User: The target is succinate dehydrogenase assembly factor 2 from an unclassified member of the Zetaproteobacteria, and the binder is a nanobody.
Target sequence: MSMTESPEQALQLRRLRYRLQRLGMLELEEWLGRLEPAISRGDPPVIEAAQQLMQMQTPQLLAMMHDELQLPDVLRPWLQVKA
Starting nanobody sequence: QVQLVESGGGPVEAGGSLRLSCAASGRTSSVFAYAWFRQAPGKEREFLSVLFTVLGVTSIADSVKGRFTMSRDPAKITVYLQMNGLKPEDTAVYYCAAARPGEGINVFTVEGYDDWGQGTQVTVSS
Structures and outcomes here are all computed, not measured: each change in binding reflects how a structure prediction model rates that variant's interface. Numbers run sequentially along each chain, not by an antibody scheme. The starting design is the current lead. Step 1 is p.Ser59Glu/p.Ile105Val/p.Asp114Lys. Binder Ser59, in the second binding loop (CDR2), hydrogen-bonds the target's Gln60; Ile105, in CDR3, gives a backbone hydrogen bond to the target's Gln55; Asp114, late in CDR3, has no steady contact. Is this harmful or helpful to the complex with the target?

Expert: Harmful, by a large predicted margin, so the starting design stays the lead. The model finds no trustworthy placement for the variant, so there are no new contacts to read. Nothing in the old contacts explains so large a loss, and no single mutation can be blamed.

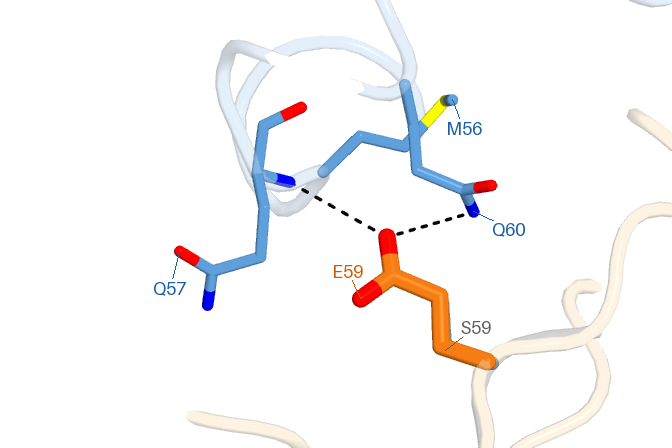
Close-up of p.Ser59Glu near target residues Met56, Gln57 and Gln60, with the old side chain gray, the new one orange and the target blue. Each close-up shows one of several predicted models, with close polar atoms joined by dashes; the discussion ignores those that don't recur across predictions.

User: Step 2 is p.Phe32Tyr/p.Leu55Val/p.Ser59Tyr on the same lead. Binder Phe32, in CDR1, packs against the target's Gln51, Gln52 and Gln55. Leu55, in CDR2, lies against the target's Ala49, Gln52, Leu53, Met56, Pro72 and Leu75. Both also make backbone hydrogen bonds to Gln52, and Ser59 still bonds Gln60. Is binding impaired?

Expert: Yes, it is predicted to be heavily impaired, and the lead is unchanged. Again the model offers no dependable pose. Valine is smaller than leucine and may fill the greasy patch around Leu53 and Met56 less well, but the three changes came together.

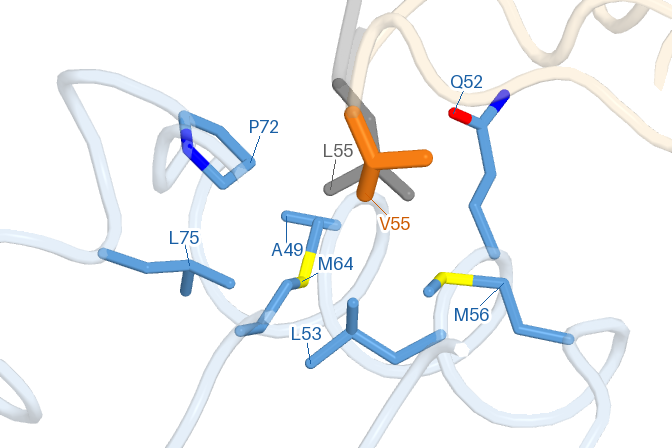
Close-up of p.Leu55Val beside target residues Ala49, Gln52, Leu53, Met56 and Pro72.

User: Step 3 is p.Phe32Leu/p.Phe52Leu/p.Asn106Ser. Phe32 has the contacts just described. Binder Phe52, in CDR2, packs on the target's Gln52, Gln55 and Met56, while Asn106, in CDR3, only grazes Gln55. Should this be considered a gain-of-binding variant?

Expert: No, it is predicted to lose binding, plainly rather than drastically, and the lead stands. No reliable pose emerges. Both phenylalanines give up a flat aromatic ring for a smaller side chain, which probably costs contact with the target's glutamines.

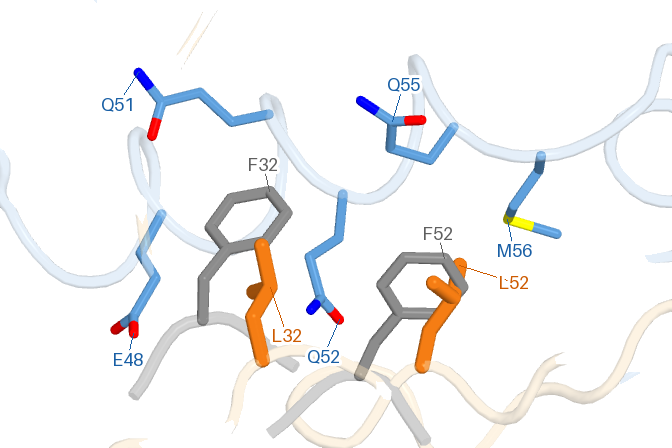
Close-up of p.Phe52Leu and p.Phe32Leu facing target residues Gln51, Gln52, Gln55 and Met56.

User: Step 4 is p.Val54Trp/p.Leu55Tyr/p.Ser59Thr, all in CDR2. Binder Val54 packs on the target's Glu48, Ala49 and Gln52 and makes a backbone hydrogen bond to Gln52. Leu55 and Ser59 have their original contacts. Is binding gained or reduced?

Expert: Reduced, by a wide predicted margin, and the lead is kept. The variant has no credible docked arrangement. Two much larger aromatic side chains sit next to each other here, so crowding is a likely reason, though the threonine cannot be ruled out.

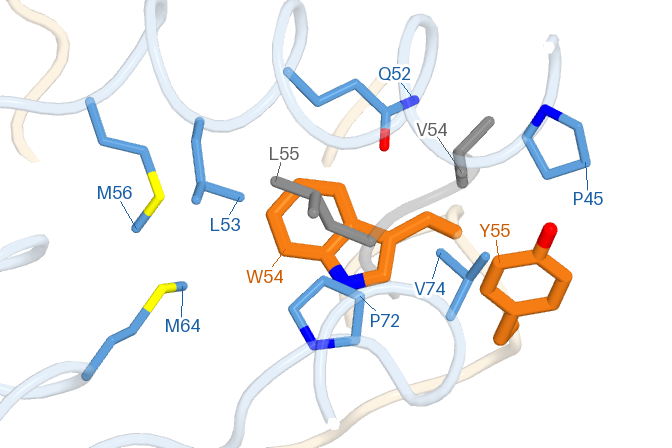
Close-up of p.Val54Trp and p.Leu55Tyr near target residues Pro45, Gln52, Leu53, Met56 and Pro72.

User: Step 5 is p.Phe32Gln/p.Ser59Gln/p.Val107Gln, one mutation in each loop. Phe32 packs on the target's three glutamines, Ser59 bonds Gln60, and binder Val107, in CDR3, both packs on Gln55 and gives it a backbone hydrogen bond. Is this harmful or helpful?

Expert: Harmful, with a large predicted loss, so nothing is carried forward. The modelled pose cannot be trusted. Phe32 and Val107 are both nonpolar packing residues, and polar glutamine probably replaces that packing poorly.

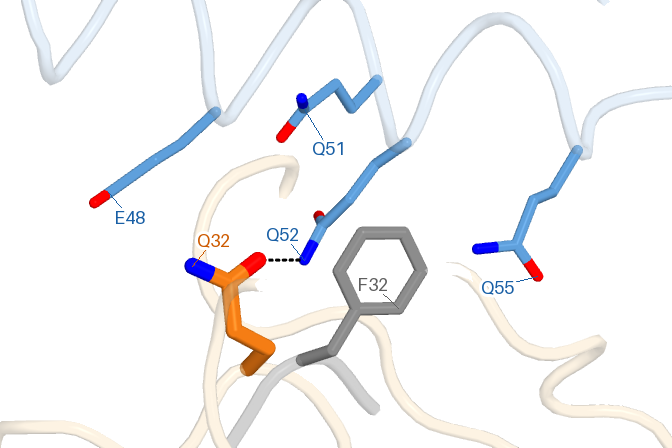
Close-up of p.Phe32Gln opposite target residues Glu48, Gln51, Gln52 and Gln55.

User: Step 6 is p.Phe32Ile/p.Ser59Gly/p.Pro101Leu. Phe32 and Ser59 are as before, and binder Pro101, in CDR3, has no steady contact with the target. Is binding impaired?

Expert: Yes, severely, according to the prediction, and the starting design remains the lead. There is no confident arrangement to inspect. Glycine has no side chain with which to keep Ser59's hydrogen bond, and isoleucine lacks the aromatic ring; either may contribute.

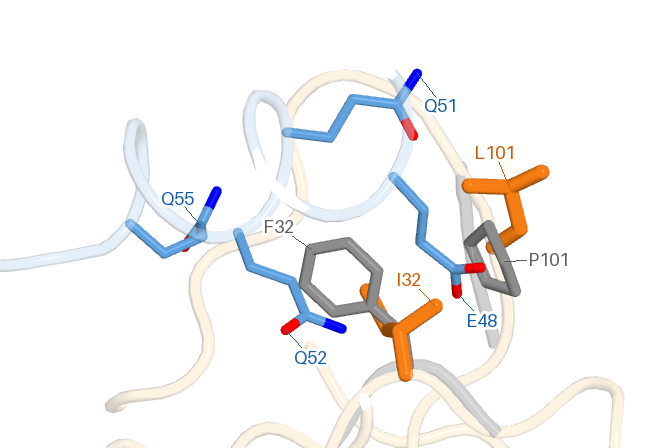
Close-up of p.Phe32Ile and p.Pro101Leu, laid onto the earlier design's pose, with target residues Glu48, Gln51, Gln52 and Gln55.

User: Step 7 is p.Val57Ile/p.Ser59Glu/p.Phe108Asn. Binder Val57, in CDR2, lightly touches the target's Met56, Gln60, Met64 and Pro72. Ser59 bonds Gln60, and Phe108, in CDR3, packs on Gln57. Should this be considered a gain-of-binding variant?

Expert: Yes, it is predicted to gain binding clearly, and all three mutations enter the new current lead. Ile57 now packs firmly on the target's Met56. Glu59 packs on Met56, Gln57 and Gln60, and its side chain hydrogen-bonds both Gln60 and the backbone of Gln57. Asn108 has no steady contact. The longer, polar Glu59 probably helps by reaching more of the target, but its share is not isolated.

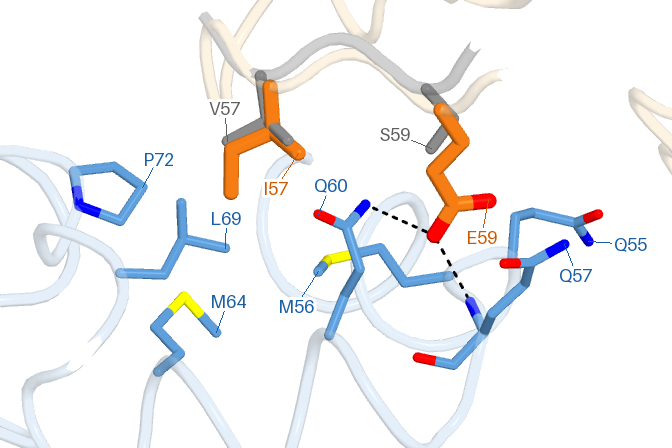
Close-up of p.Ser59Glu and p.Val57Ile with target residues Met56, Gln57, Gln60, Met64 and Pro72.

User: Step 8, on that lead, is p.Ile57Trp/p.Glu103Thr/p.Asn106Gly. Ile57 packs on the target's Met56, binder Glu103, in CDR3, packs on and forms a salt bridge with Arg15, and Asn106 grazes Gln55. Is binding gained or reduced?

Expert: Reduced, and greatly so in the prediction; the step 7 design stays in front. The model gives no firm pose. Uncharged threonine cannot keep the salt bridge to the target's Arg15, a likely part of the cost, with bulky Trp57 another candidate.

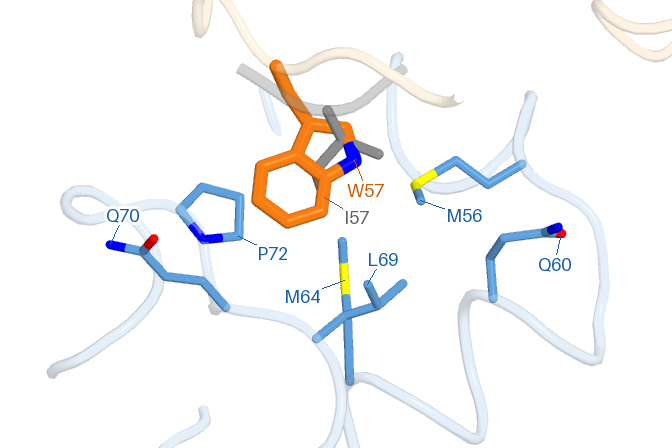
Close-up of p.Ile57Trp near target residues Met56, Gln60, Met64 and Pro72.

User: Step 9 is p.Phe32Arg/p.Phe52His/p.Leu55Val. Phe32 packs on the target's Gln51, Gln52 and Gln55, Phe52 on Gln52, Gln55 and Met56, and Leu55 on Ala49, Gln52, Leu53, Met56 and Pro72. Is this harmful or helpful?

Expert: Harmful, by a large predicted margin, so the lead does not move. This time the contacts can be read. Arg32 gains a salt bridge with the target's Glu48 but loses Phe32's packing. His52 keeps its neighbors, while Val55 no longer reaches Leu53 or Met56, as its smaller size would suggest. Hydrogen bonds from binder Thr53, Glu59 and Ile105 also disappear. The new salt bridge evidently does not make up for these losses.

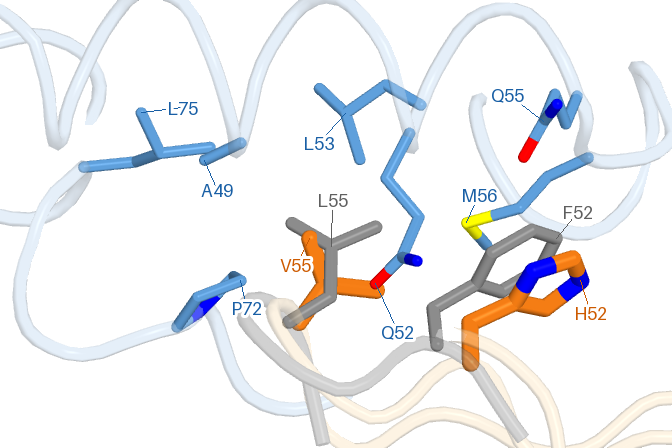
Close-up of p.Leu55Val and p.Phe52His with target residues Ala49, Gln52, Leu53, Gln55 and Met56.

User: Step 10 is p.Phe52Thr/p.Val54Gln/p.Ile57Tyr, all in CDR2. Phe52 has its usual contacts, Val54 packs on the target's Ala49 and Gln52 with a backbone hydrogen bond to Gln52, and Ile57 packs on Met56. Is binding impaired?

Expert: Yes, badly, the model predicts, and the lead is retained. No pose is dependable. Small, polar Thr52 probably cannot replace the phenylalanine's broad packing, though the other two changes may matter as much.

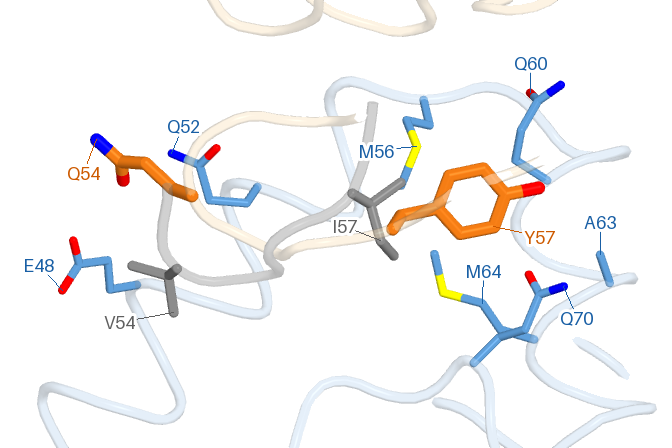
Close-up of p.Ile57Tyr and p.Val54Gln near target residues Glu48, Gln52, Met56 and Gln60.

User: Step 11 is p.Val31Thr/p.Pro101Ser/p.Ile105Val. Binder Val31, in CDR1, and Pro101 have no steady contacts; Ile105 gives a backbone hydrogen bond to the target's Gln55. Should this be considered a gain-of-binding variant?

Expert: Yes, a clear gain is predicted, and all three mutations join the current lead. Val105 keeps the backbone bond to Gln55, while Thr31 and Ser101 still touch nothing steadily. The contacts therefore do not explain the improvement.

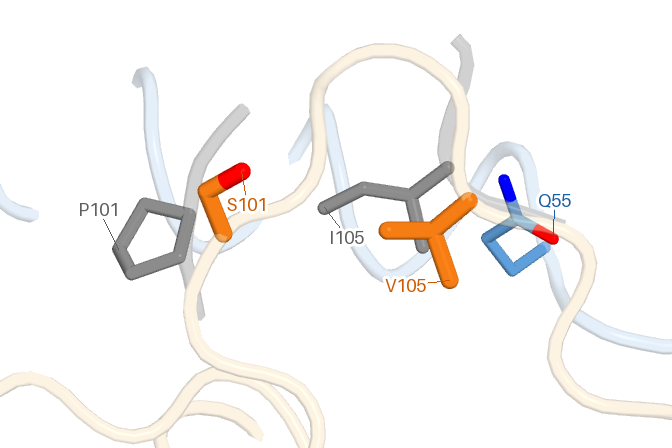
Close-up of p.Ile105Val and p.Pro101Ser with target residue Gln55.

User: Step 12 is p.Thr58Ala/p.Asn106Ser/p.Asp114Lys. Binder Thr58, in CDR2, gives a backbone hydrogen bond to the target's Gln60, Asn106 grazes Gln55, and Asp114 has no steady contact. Is binding gained or reduced?

Expert: Gained, clearly, in the prediction, and the trio is carried forward. Ala58 keeps the bond, as a backbone contact can when the side chain changes. Ser106 still grazes Gln55 and Lys114 stays clear of the target, so the contacts again leave the gain unexplained. All three mutations from step 1 are now in the lead, which suggests their effect depends on the company they keep.

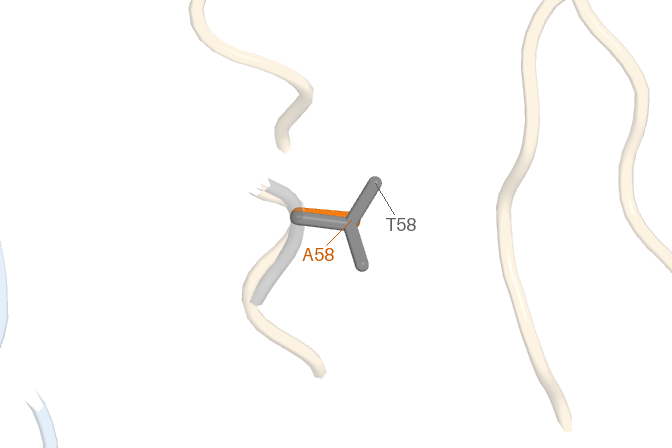
Close-up of p.Thr58Ala, with no target residue near enough to be drawn.

User: Step 13 is p.Leu55Ile/p.Glu103Leu/p.Val105Asn. Leu55 packs on the target's Ala49, Gln52, Leu53, Met56 and Pro72. Glu103 now packs on Gln12 and keeps its salt bridge with Arg15, and Val105 has its backbone bond to Gln55. Is this harmful or helpful?

Expert: Harmful, a plain predicted loss, and the step 12 design remains the lead. Ile55 keeps every contact. Leu103 still packs on the target's Gln12 but, being uncharged, loses the salt bridge, a likely cost. Asn105 loses its backbone bond, and so does Val107.

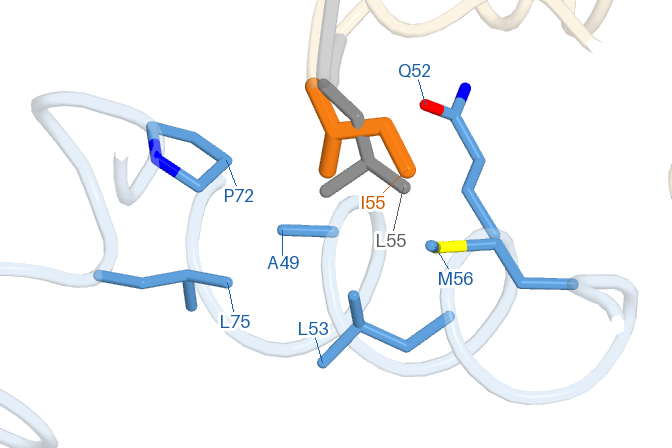
Close-up of p.Leu55Ile with target residues Ala49, Gln52, Leu53, Met56 and Pro72.

User: Step 14 is p.Phe52Trp/p.Ser106Asp/p.Thr109Pro. Phe52 packs on the target's Gln52, Gln55 and Met56, Ser106 grazes Gln55, and binder Thr109, in CDR3, has no steady contact. Is binding impaired?

Expert: Yes, strongly, by prediction, so the lead holds. Trp52 loses Met56, and the CDR3 backbone bonds from binder Gly102, Val105 and Val107 to the target's Gln55 all vanish. The larger ring may fit less well, but the two CDR3 mutations could equally have disturbed that loop.

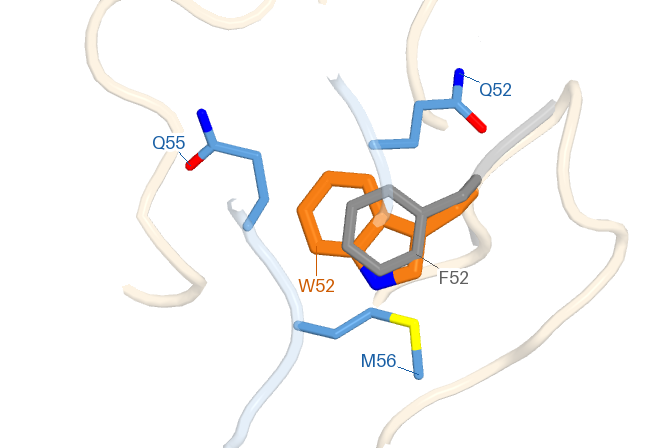
Close-up of p.Phe52Trp with target residues Gln52, Gln55 and Met56.

User: Step 15 is p.Phe52Trp/p.Glu59Ser/p.Ser106Thr. Phe52 and Ser106 are as before, and Glu59 packs on the target's Met56, Gln57 and Gln60 while its side chain hydrogen-bonds the backbone of Gln57. Should this be considered a gain-of-binding variant?

Expert: No, a large loss of binding is predicted, and the lead is untouched. The variant has no convincing pose. Serine is shorter than glutamate and probably cannot cover the same stretch of target, though Trp52 is present again too.

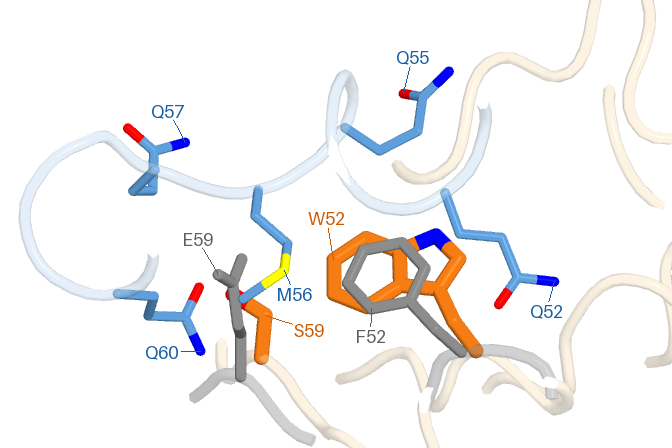
Close-up of p.Phe52Trp and p.Glu59Ser near target residues Gln52, Gln55, Met56, Gln57 and Gln60.

User: Step 16 is p.Phe32Leu/p.Val54Tyr/p.Leu55Ile. Phe32 packs on the target's Gln51, Gln52 and Gln55, Val54 on Ala49 and Gln52, and Leu55 on its five neighbors. Is binding gained or reduced?

Expert: Reduced, with a large predicted drop, and the lead stays. Leu32 now packs only on Gln52, as a smaller side chain might. Tyr54 picks up the target's Pro45 and Glu48 but no longer packs on Gln52, and Ile55 loses Met56. Hydrogen bonds from binder Thr53, Gly102 and Val105 go as well, so new contacts at one position do not rescue the whole.

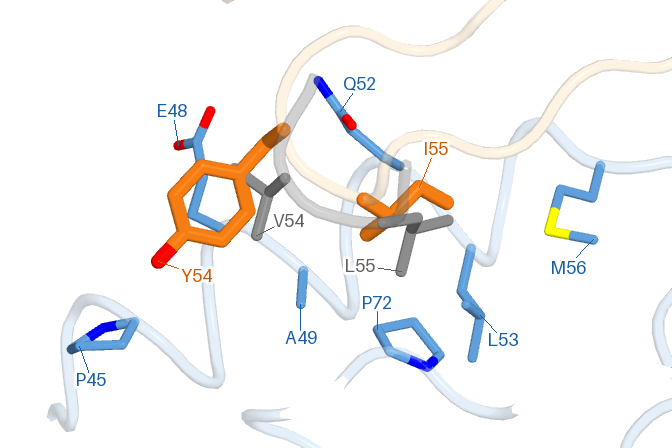
Close-up of p.Leu55Ile and p.Val54Tyr with target residues Pro45, Glu48, Ala49, Gln52 and Met56.

User: Step 17 is p.Leu55Asp/p.Glu103Asp/p.Ser106Pro. Leu55 sits in its mostly nonpolar patch, Glu103 packs on the target's Gln12 and pairs with Arg15, and Ser106 grazes Gln55. Is this harmful or helpful?

Expert: Harmful, and heavily so in the prediction; the lead is kept. No pose can be relied on. A charged aspartate is poorly suited to a patch containing Leu53, Met56 and Pro72, which is the likeliest reason, though not an isolated one.

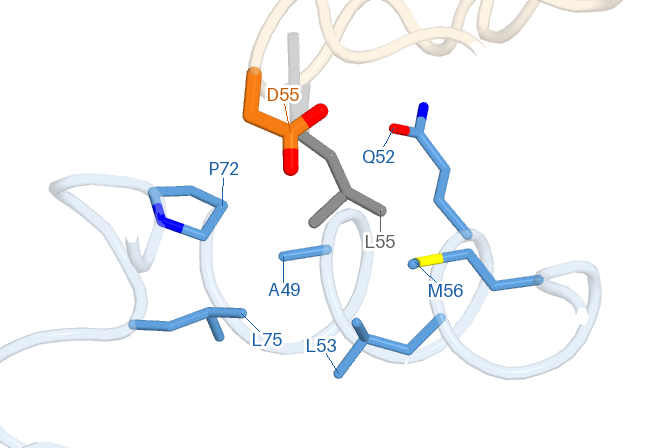
Close-up of p.Leu55Asp, laid onto the earlier design's pose, with target residues Ala49, Leu53, Met56 and Pro72.

User: Step 18 is p.Phe32Tyr/p.Phe52Tyr/p.Leu55Gly. The two phenylalanines pack on the target's glutamines, Phe52 also on Met56, and Leu55 fills its usual patch. Is binding impaired?

Expert: Yes, a severe loss is predicted, and the lead survives. The model again settles on no believable pose. Glycine removes Leu55's whole side chain and so its packing, a probable major cost; the tyrosines' effect cannot be separated.

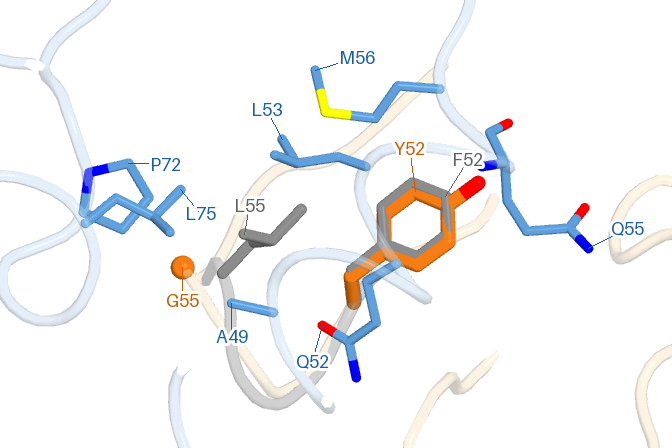
Close-up of p.Leu55Gly and p.Phe52Tyr, laid onto the earlier design's pose, with target residues Gln52, Leu53, Gln55 and Met56.

User: Which design finishes best, and what does this target want from a binder?

Expert: The step 12 design is the overall best, predicted to bind far better than the start. It combines the mutations from steps 7, 11 and 12.
Final nanobody sequence: QVQLVESGGGPVEAGGSLRLSCAASGRTSSTFAYAWFRQAPGKEREFLSVLFTVLGIAEIADSVKGRFTMSRDPAKITVYLQMNGLKPEDTAVYYCAAARSGEGVSVNTVEGYKDWGQGTQVTVSS

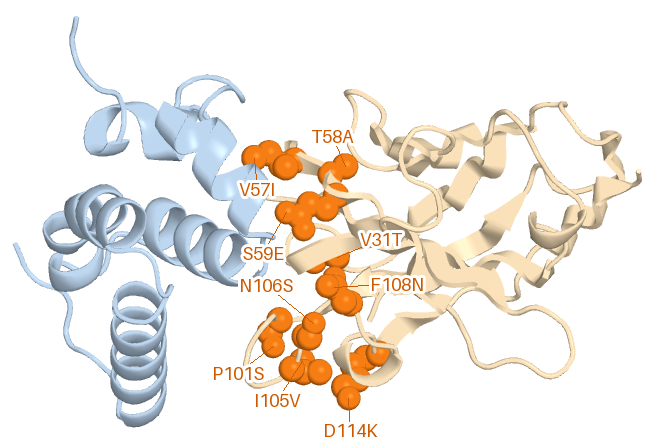
The whole final complex, target pale blue and binder pale orange, with side chains that differ from the start shown as orange spheres.

The predictions favor a nonpolar CDR2 surface against the target's helix around Ala49, Gln52, Leu53 and Met56. Leucine at 55 and phenylalanine at 52 outlast every replacement tried, as does valine at 54. In CDR1, Phe32 does the same against the target's glutamines. None of these was tested alone, so the pattern is suggestive rather than proven.

At the edge of CDR2, isoleucine at 57 and glutamate at 59 are favored together, while tryptophan or tyrosine at 57 appears only in losing sets. Glu59 also shows how much context counts, since it fails in step 1 and succeeds in step 7.

In CDR3, the predictions favor a glutamate at 103 to pair with the target's Arg15; threonine, leucine and even aspartate all come with losses. Backbone hydrogen bonds from 102, 105 and 107 to the target's Gln55 are worth protecting. Valine at 105 keeps its bond, whereas asparagine there loses it.

What to avoid, then, is charge or missing bulk at 55, loss of the phenylalanines at 32 and 52, and oversized side chains at 54 and 57. Positions with little or no target contact can still matter: changes there accompany two of the three predicted gains, for reasons the contacts do not reveal.